Changing a nanobody's interface with a DUF2799 protein

The target is a DUF2799 domain-containing protein from Vibrionales.

Target sequence: MKKISYLTVFLLLGCSSVPQTAEEYWFGQGERFGSRGHNIETDALAKMKEKVPFNEAAYLDGYNKGISEYCDPFQAFEKGIRGVRYTGQCDEQKEVVMIKAEWQRGWDAFIGYDFGYK

Starting nanobody, numbered sequentially rather than by an antibody scheme: EVQLVESGGGVVQPGGSLRLSCAASGFTFSLHAMYWYRQAAGIERELIASIKVDGGTDYVDSVKGRFTISRDNSENTMYLQMNSLRAEDTGLYYCAKRKRNYLGGGPPNPDDLYWGQGTLVTVSS

Structure prediction before any mutation:
């Protein structure tokens, strides 16, 4: 009986009993938006800031990680051929020249499919 | 609504100094890289200085060591301290920000910028 209570408290602490901090929340949201190639000042940001105290440093760190993952040069063709416009999402990346070239190649193929001439 | 308002331009003698300000509103200033451009008569606008979100700066060679870009995120204001002014620094000075910002601190596409109205700097004896 006593051991069950102690194990229950331990499991809650070890699983999901620790509240997500504002730092953890904002890092995760930054990473989510960055990994999807969204504008850093997304429309949802104002409403989220009303619900969770904004941690700017954590948001910027998460976003930087996410946008770096989004800007994988080996996936740039796929983004282009799926019809995602290049709007400068990867301009700060080391391999930006390769990224833009592959993205454009995919975009050119997308235009062919979208107009039904493929 | 994004607004960028430059001030601090004027007439100075060669070797003089001016401090330009750019008051920003309508966006979360601290999340954006900011840029100073200048335009001399008869030529296209030239990027002269940039400041990143982390405070990192970059300058065109012709102003390095004479101009200093800075920002005050608590006042939503960017500055350009211009020292050792020369006649070739005469022009209209603009602040700018990207319309779509992805942590950009490098040279933006000019078609992807919001612009201020500009403030005139005249360096003449």
């Amino acid at each position: 009986m006593k051991k069950i209570s102690y194990l229950t408290v331990f499991l809650l602490l070890g699983c999901s009993s620790v509240p997500q901090t504002a730092e953890e929340y904002w890092f995760g949201q930054g990473e989510r938006f960055g990994s999807r190639g969204h504008n850093i000042e997304t429309d949802a940001l104002a409403k989220m800031k009303e619900k969770v105290p904004f941690n700017e440093a954590a948001y910027l760190d998460g976003y930087n990680k996410g946008i770096s993952e989004y800007c994988d040069p080996f996936q740039a063709f796929e983004k282009g051929i799926r019809g995602v416009r290049y709007t400068g999402q990867c301009d700060e990346q080391k391999e930006v020249v390769m990224i833009k070239a592959e993205w454009q190649r995919g975009w050119d193929a997308f235009i062919g499919y979208d107009f039904g001439y493929k | 609504e994004v607004q960028l308002v430059e001030s601090g331009g004027g007439v100075v003698q060669p070797g003089g100094s001016l401090r330009l300000s750019c008051a920003a509103s309508g966006f979360t200033f601290s999340l954006h890289a900011m840029y100073w451009y200048r335009q001399a008569a008869g030529i296209e606008r030239e990027l002269i200085a940039s400041i990143k979100v982390d405070g990192g700066t970059d300058y065109v060679d012709s102003v390095k060591g004479r101009f200093t870009i800075s920002r005050d995120n608590s006042e939503n204001t960017m500055y350009l301290q211009m020292n050792s002014l020369r006649a070739e620094d005469t022009g209209l000075y603009y602040c700018a920000k990207r319309k779509r910002n992805y942590l950009g601190g490098g040279p933006p596409n000019p078609d992807d910028l919001y612009w201020g109205q500009g403030t005139l700097v005249t360096v003449s004896s």

All structures here are predicted, and each outcome comes from comparing those predictions, not from measurement.

Round 1 tries Y102F in the binder's CDR3, and for binding to the target it is predicted to be very harmful. Y102 rests against target residues H38, N39, G88 and Q89 and hydrogen bonds to T87. Phenylalanine keeps the ring but lacks the hydroxyl, which suggests that the bond matters, although the variant cannot be placed reliably enough to check.

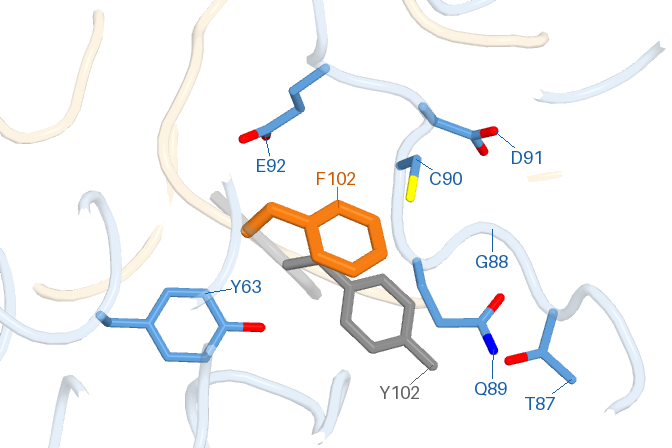
Y102F near target residues T87, G88 and Q89, with the old side chain gray, the new one orange and the target's residues blue. Throughout, dashed lines are the polar contacts of just the one model drawn; the text goes by what most predictions agree on, which may be fewer bonds.

Round 2 combines N101Q and Y102N, giving a variant expected to associate far less readily than the starting design. The binder's N101 lies against target I40, and their backbones share a hydrogen bond. Glutamine lengthens that side chain, while asparagine removes the ring next door. No dependable complex emerges, and the two effects cannot be separated.

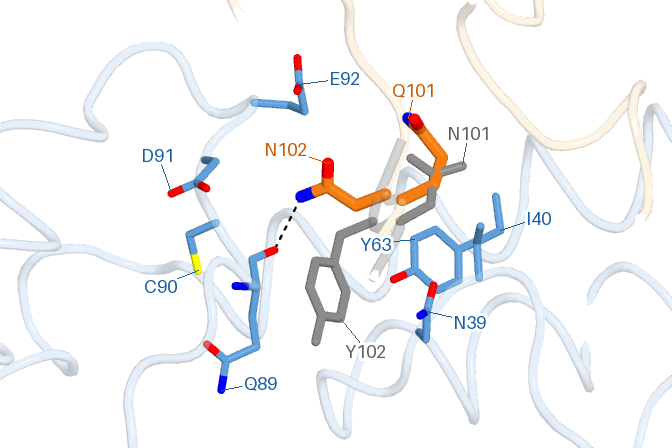
N101Q and Y102N near target residues N39, I40, Y63 and Q89.

In round 3, with Y102L introduced, predicted affinity falls steeply below that of the starting design. Leucine is hydrophobic but offers neither a flat ring for the target's loops nor a hydroxyl for target T87. Its contacts are uncertain, but nonpolar bulk alone seems insufficient here.

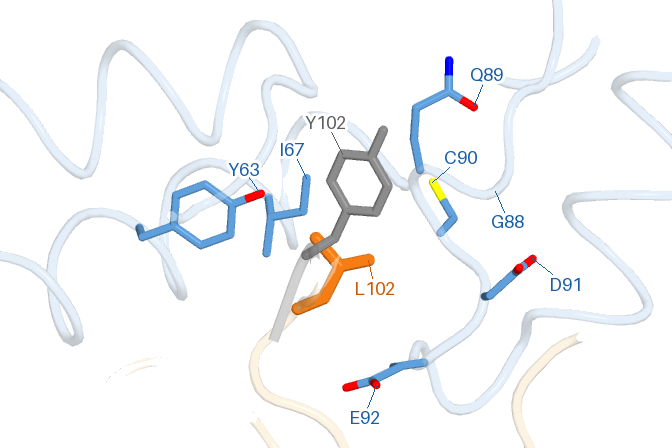
Y102L near target residues Y63, I67, G88 and Q89.

Round 4 pairs S30R in CDR1 with Y102I, and the prediction against the starting design is, in short, much worse. The binder's S30 hydrogen bonds to target E56. Arginine could in principle pair with that acid, but the variant has no reliable placement to show it. Losing the tyrosine may be enough to explain the drop, so S30R cannot be judged separately.

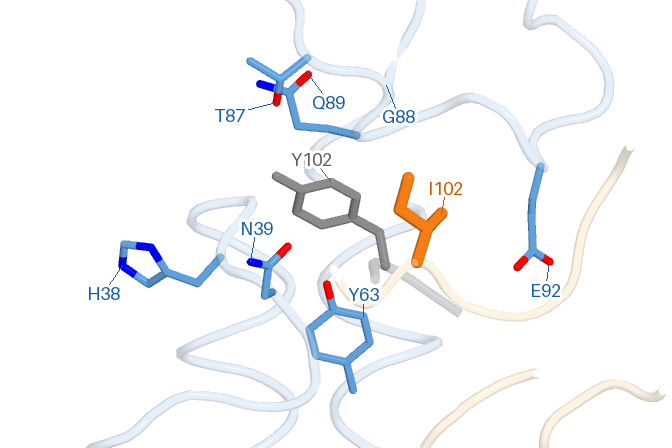
Y102I near target residues H38, N39, T87 and Q89.

Round 5 puts H32R in CDR1, and computed affinity decreases sharply relative to the starting design. The binder's H32 hydrogen bonds to target E41. A positive charge looks attractive beside a glutamate, but arginine may be too long for this spot. That remains an inference, since the modelled complex is unreliable.

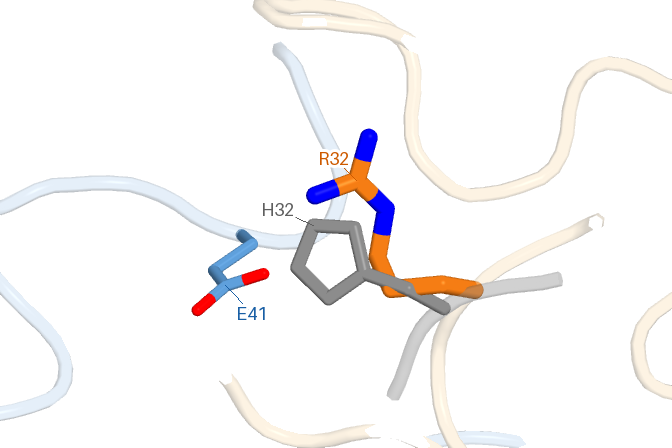
H32R beside target residue E41.

In round 6, the model suggests that R98K in CDR3 leaves affinity higher than before. R98 forms a salt bridge with target D91, whereas K98 only grazes target E92. Elsewhere, the binder's K99 gains a backbone hydrogen bond with target N39, and its L103 reaches target L60. The smaller lysine may let the loop settle in a way that outweighs the lost bridge. R98K is carried forward.

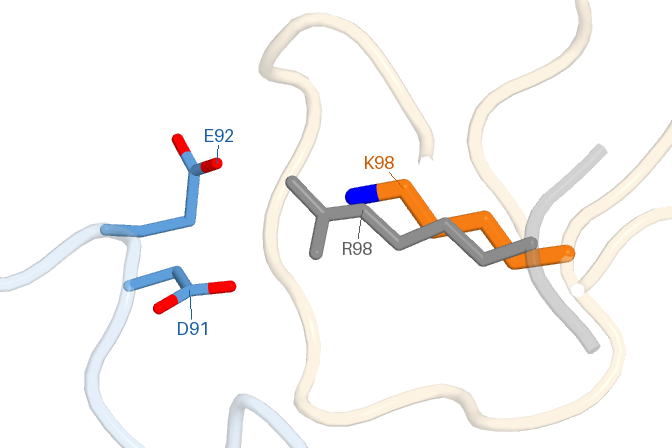
R98K beside target residues D91 and E92.

Round 7 applies Y102F to the design carrying K98, and it is predicted to harm binding. The ring still meets target H38, N39, G88 and Q89 and adds G37, but the hydrogen bond to T87 is gone. The contacts just gained by the binder's K99 and L103 also disappear. The hydroxyl may therefore help position the surrounding loop. Y102 stays.

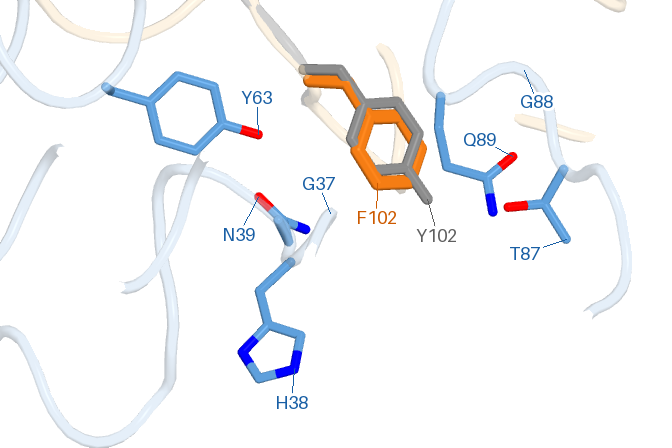
Y102F among target residues G37, H38, N39, T87, G88 and Q89.

Round 8 makes G104L in CDR3, a variant expected to associate much less readily than the best design so far. G104 has only marginal contact with target E92, while L104 makes a backbone hydrogen bond to it. However, backbone bonds are lost from binder G106 to target E92 and from binder K99 to target N39. Glycine's flexibility may allow a loop shape that leucine resists.

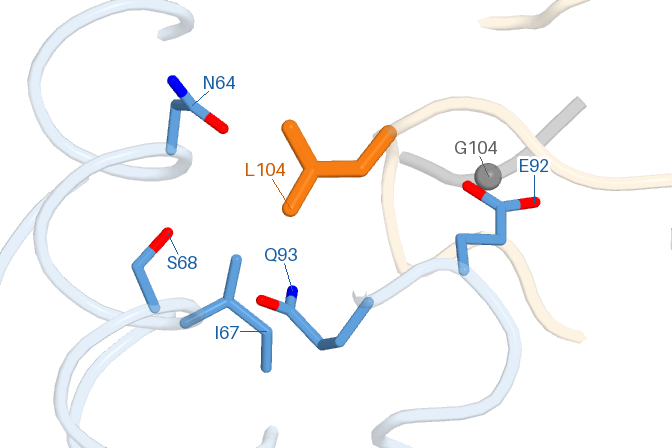
G104L near target residues N64, I67, S68 and E92.

In round 9, with H32N and K99I introduced, predicted affinity rises. N32 keeps the hydrogen bond to target E41, and the binder's K97 gains a salt bridge to the same acid. I99 merely brushes target N39, giving up the backbone bond that K99 made. Binder N101 also loses a backbone bond to target N39, and binder T28 loses a hydrogen bond to target E41. The new bridge may outweigh these losses, but this round cannot credit either change alone. Both are carried forward.

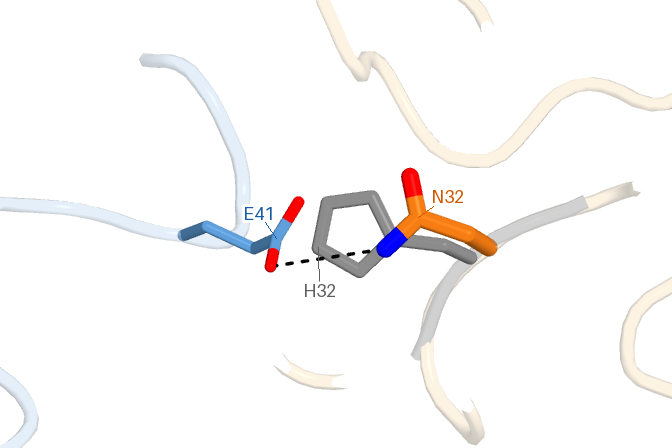
H32N beside target residue E41.

Round 10 tries T28M in CDR1, and the prediction is, in a word, better. Both residues make a backbone hydrogen bond with target E41, but methionine also nestles against the target's E41, L45 and F54. Its long, flexible, nonpolar side chain probably helps by covering a hydrophobic patch beyond threonine's reach. T28M joins the best design so far.

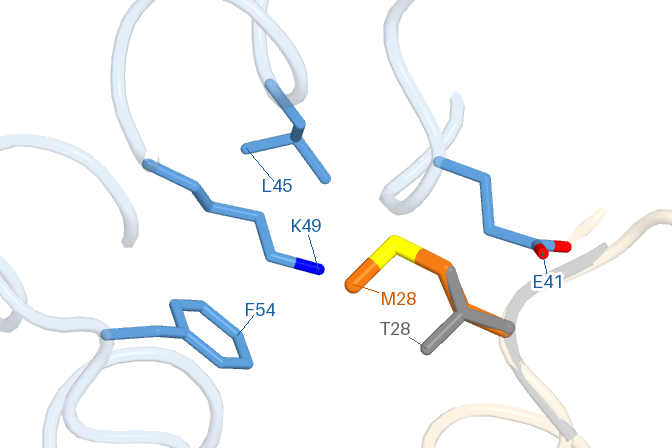
T28M near target residues E41, L45, K49 and F54.

Round 11 restores histidine with N32H, and computed affinity decreases relative to the best design so far. Either residue hydrogen bonds to target E41, but with histidine the binder loses K97's salt bridge and N101's hydrogen bond to that acid, along with L103's contact with target L60. This isolates a benefit of asparagine, perhaps because its small size lets neighbors share the glutamate. The earlier result with bulky arginine fits that reading.

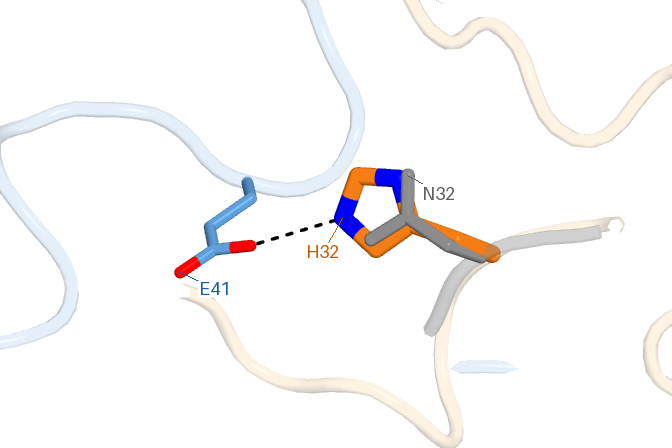
N32H beside target residue E41.

In round 12, the model suggests that S30T with L31I leaves affinity about where it was. T30 preserves serine's hydrogen bond to target E56. L31 contacts target E56, Y59 and L60, and I31 trades Y59 for I40 and E41. Binder N101 regains its backbone bond to target N39, while V53 in CDR2 loses touch with target L60. Gains and losses appear to cancel, and neither change is kept.

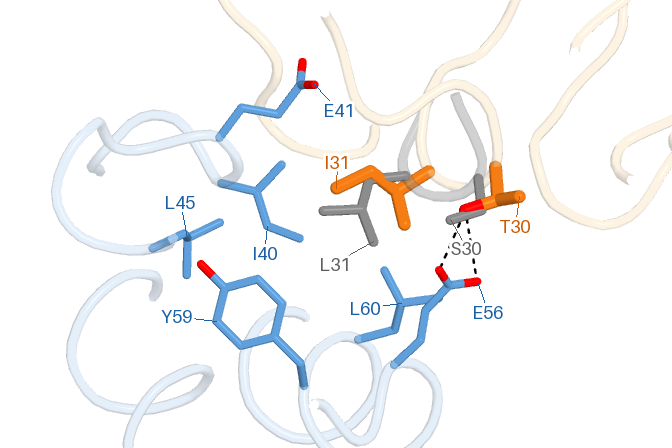
S30T and L31I near target residues I40, E41, E56, Y59 and L60.

Round 13 tests Y102N alone, and it is predicted to be severely harmful to binding. Asparagine can form hydrogen bonds, but is probably too short to reach target T87 while filling the space by target H38, N39, G88 and Q89. The variant finds no convincing position on the target, so polarity alone seems no substitute for tyrosine.

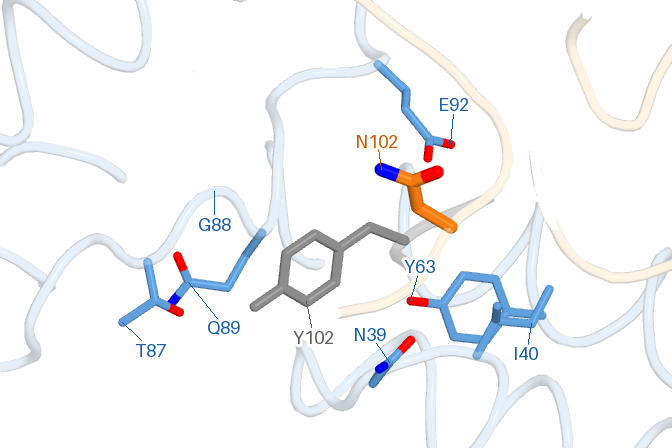
Y102N near target residues N39, T87, G88 and Q89.

Round 14 combines L31I and G106P, and the variant is expected to associate far less readily than the best design so far. It has no trustworthy bound structure. The binder's G106 makes a backbone hydrogen bond to target E92, and proline both stiffens the backbone and lacks an amide hydrogen. Since L31I is tolerated alongside S30T, proline is the likelier cause, though it is not tested alone.

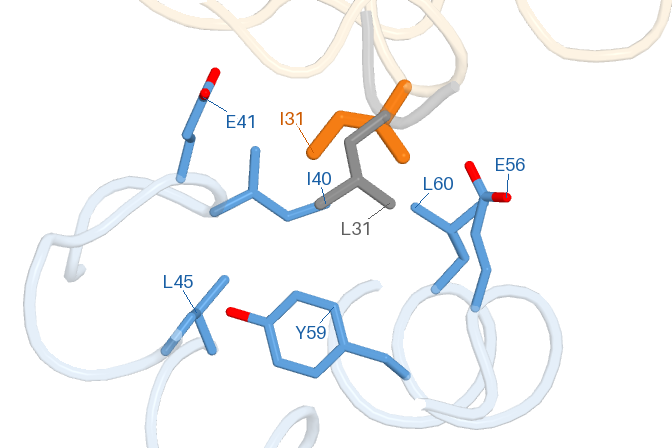
L31I near target residues I40, E56, Y59 and L60.

In round 15, with L31K and G105H introduced, predicted affinity falls a long way. Lysine brings a charge to where leucine sits against target Y59 and L60. Histidine adds bulk to the binder's glycine stretch, where G105 only skims target E92. Either could be disruptive, and the complex is too uncertain to say which.

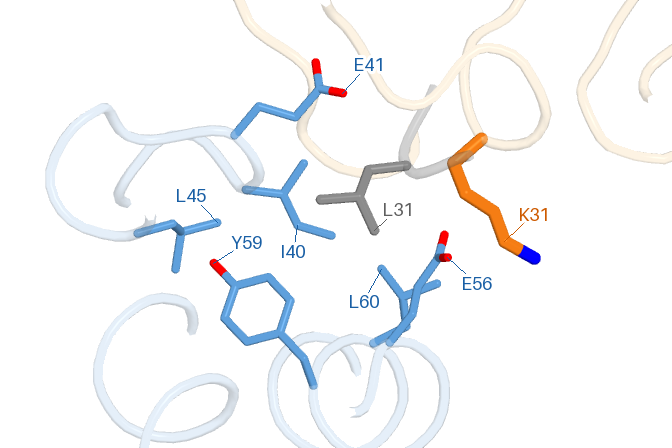
L31K near target residues E41, E56, Y59 and L60.

Round 16 joins N32H and Y102F, and the computed verdict is much worse. H32 still bonds to target E41, and F102 keeps the ring contacts and adds target G37, but the bond to target T87 is missing. Binder K97 and N101 lose their bonds to target E41, and binder L103 leaves target L60. Each change is unfavorable alone, and their costs appear to accumulate.

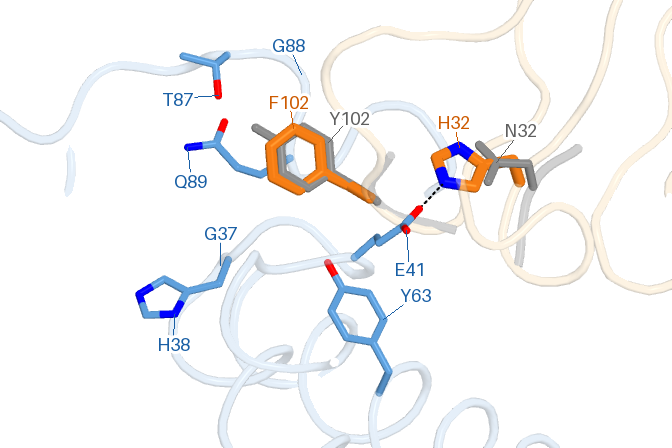
N32H and Y102F near target residues G37, H38, E41 and T87.

Round 17 places Y102F and G104A on the binder, and modelled affinity decreases greatly relative to the best design so far. F102 retains the ring contacts without the bond to target T87, and binder L103 slips off target L60. A104, like glycine, hardly meets target E92. The drop is larger than in round 7, hinting that even a methyl group is costly at 104, but the parent designs also differ.

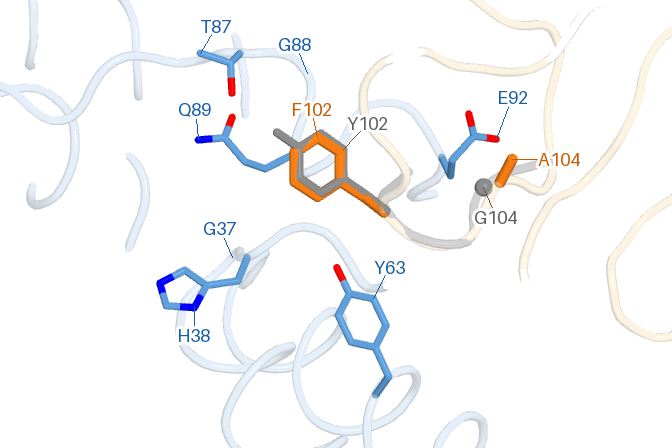
Y102F and G104A near target residues H38, T87, Q89 and E92.

In round 18, the model suggests that I99S leaves affinity far lower than before. Both residues make only glancing contact with target N39. Binder N101 gains a backbone bond to that residue but loses its hydrogen bond to target E41. These contacts do not readily explain so large a drop, though isoleucine may help shape CDR3. I99 stays.

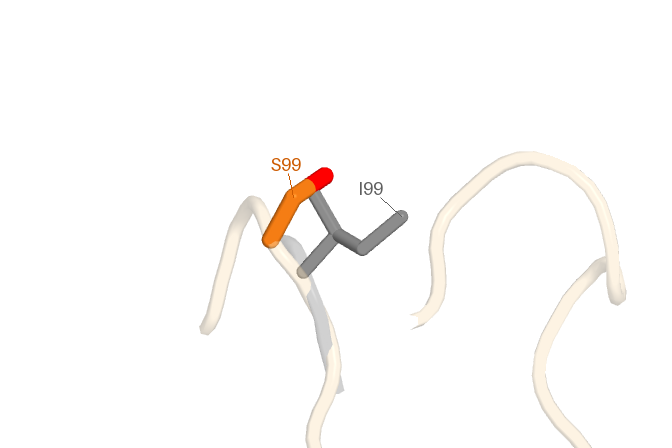
I99S on the binder, with no target residue close enough to be drawn.

The best design overall comes from round 10 and carries T28M, H32N, R98K and K99I. It is predicted to bind far better than the starting design, with moderate confidence in the modelled interface.

Final sequence: EVQLVESGGGVVQPGGSLRLSCAASGFMFSLNAMYWYRQAAGIERELIASIKVDGGTDYVDSVKGRFTISRDNSENTMYLQMNSLRAEDTGLYYCAKKIRNYLGGGPPNPDDLYWGQGTLVTVSS

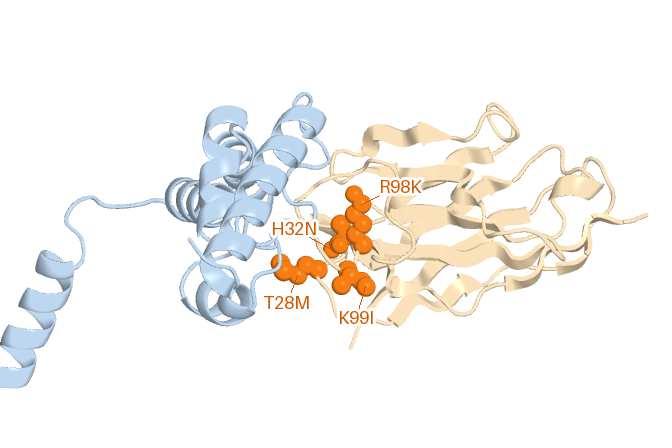
The whole final complex, with the target pale blue, the binder pale orange and the side chains changed by T28M, H32N, R98K and K99I as orange spheres.

Against this target, the predictions favor tyrosine at binder position 102, with a ring to lie against target H38, N39, G88 and Q89 and a hydroxyl for T87. Beside it, they favor keeping N101, which pairs with the backbone of target I40, and the nonpolar L103, which meets target I40, L60, Y63 and N64. Target E41 is best served by compact hydrogen bonding partners at binder positions 32 and 101, plus the positive charge of K97.

Elsewhere on the binder, the predictions favor a long nonpolar side chain at 28 for target L45 and F54. A small hydroxyl residue at 30 suits target E56, and leucine or isoleucine at 31 suits the surface around target L60. Lysine is preferred to arginine at 98, where it forms a salt bridge with target E92 in the final design. Isoleucine is preferred to serine at 99 despite making little contact.

The predictions argue against replacing the binder's Y102, enlarging residue 32, or adding bulk or rigidity to G104 through G106 near target E92, although only G104 is changed alone. They also favor judging a change by its neighbors, because a residue can keep its own hydrogen bond while the contacts around it are lost.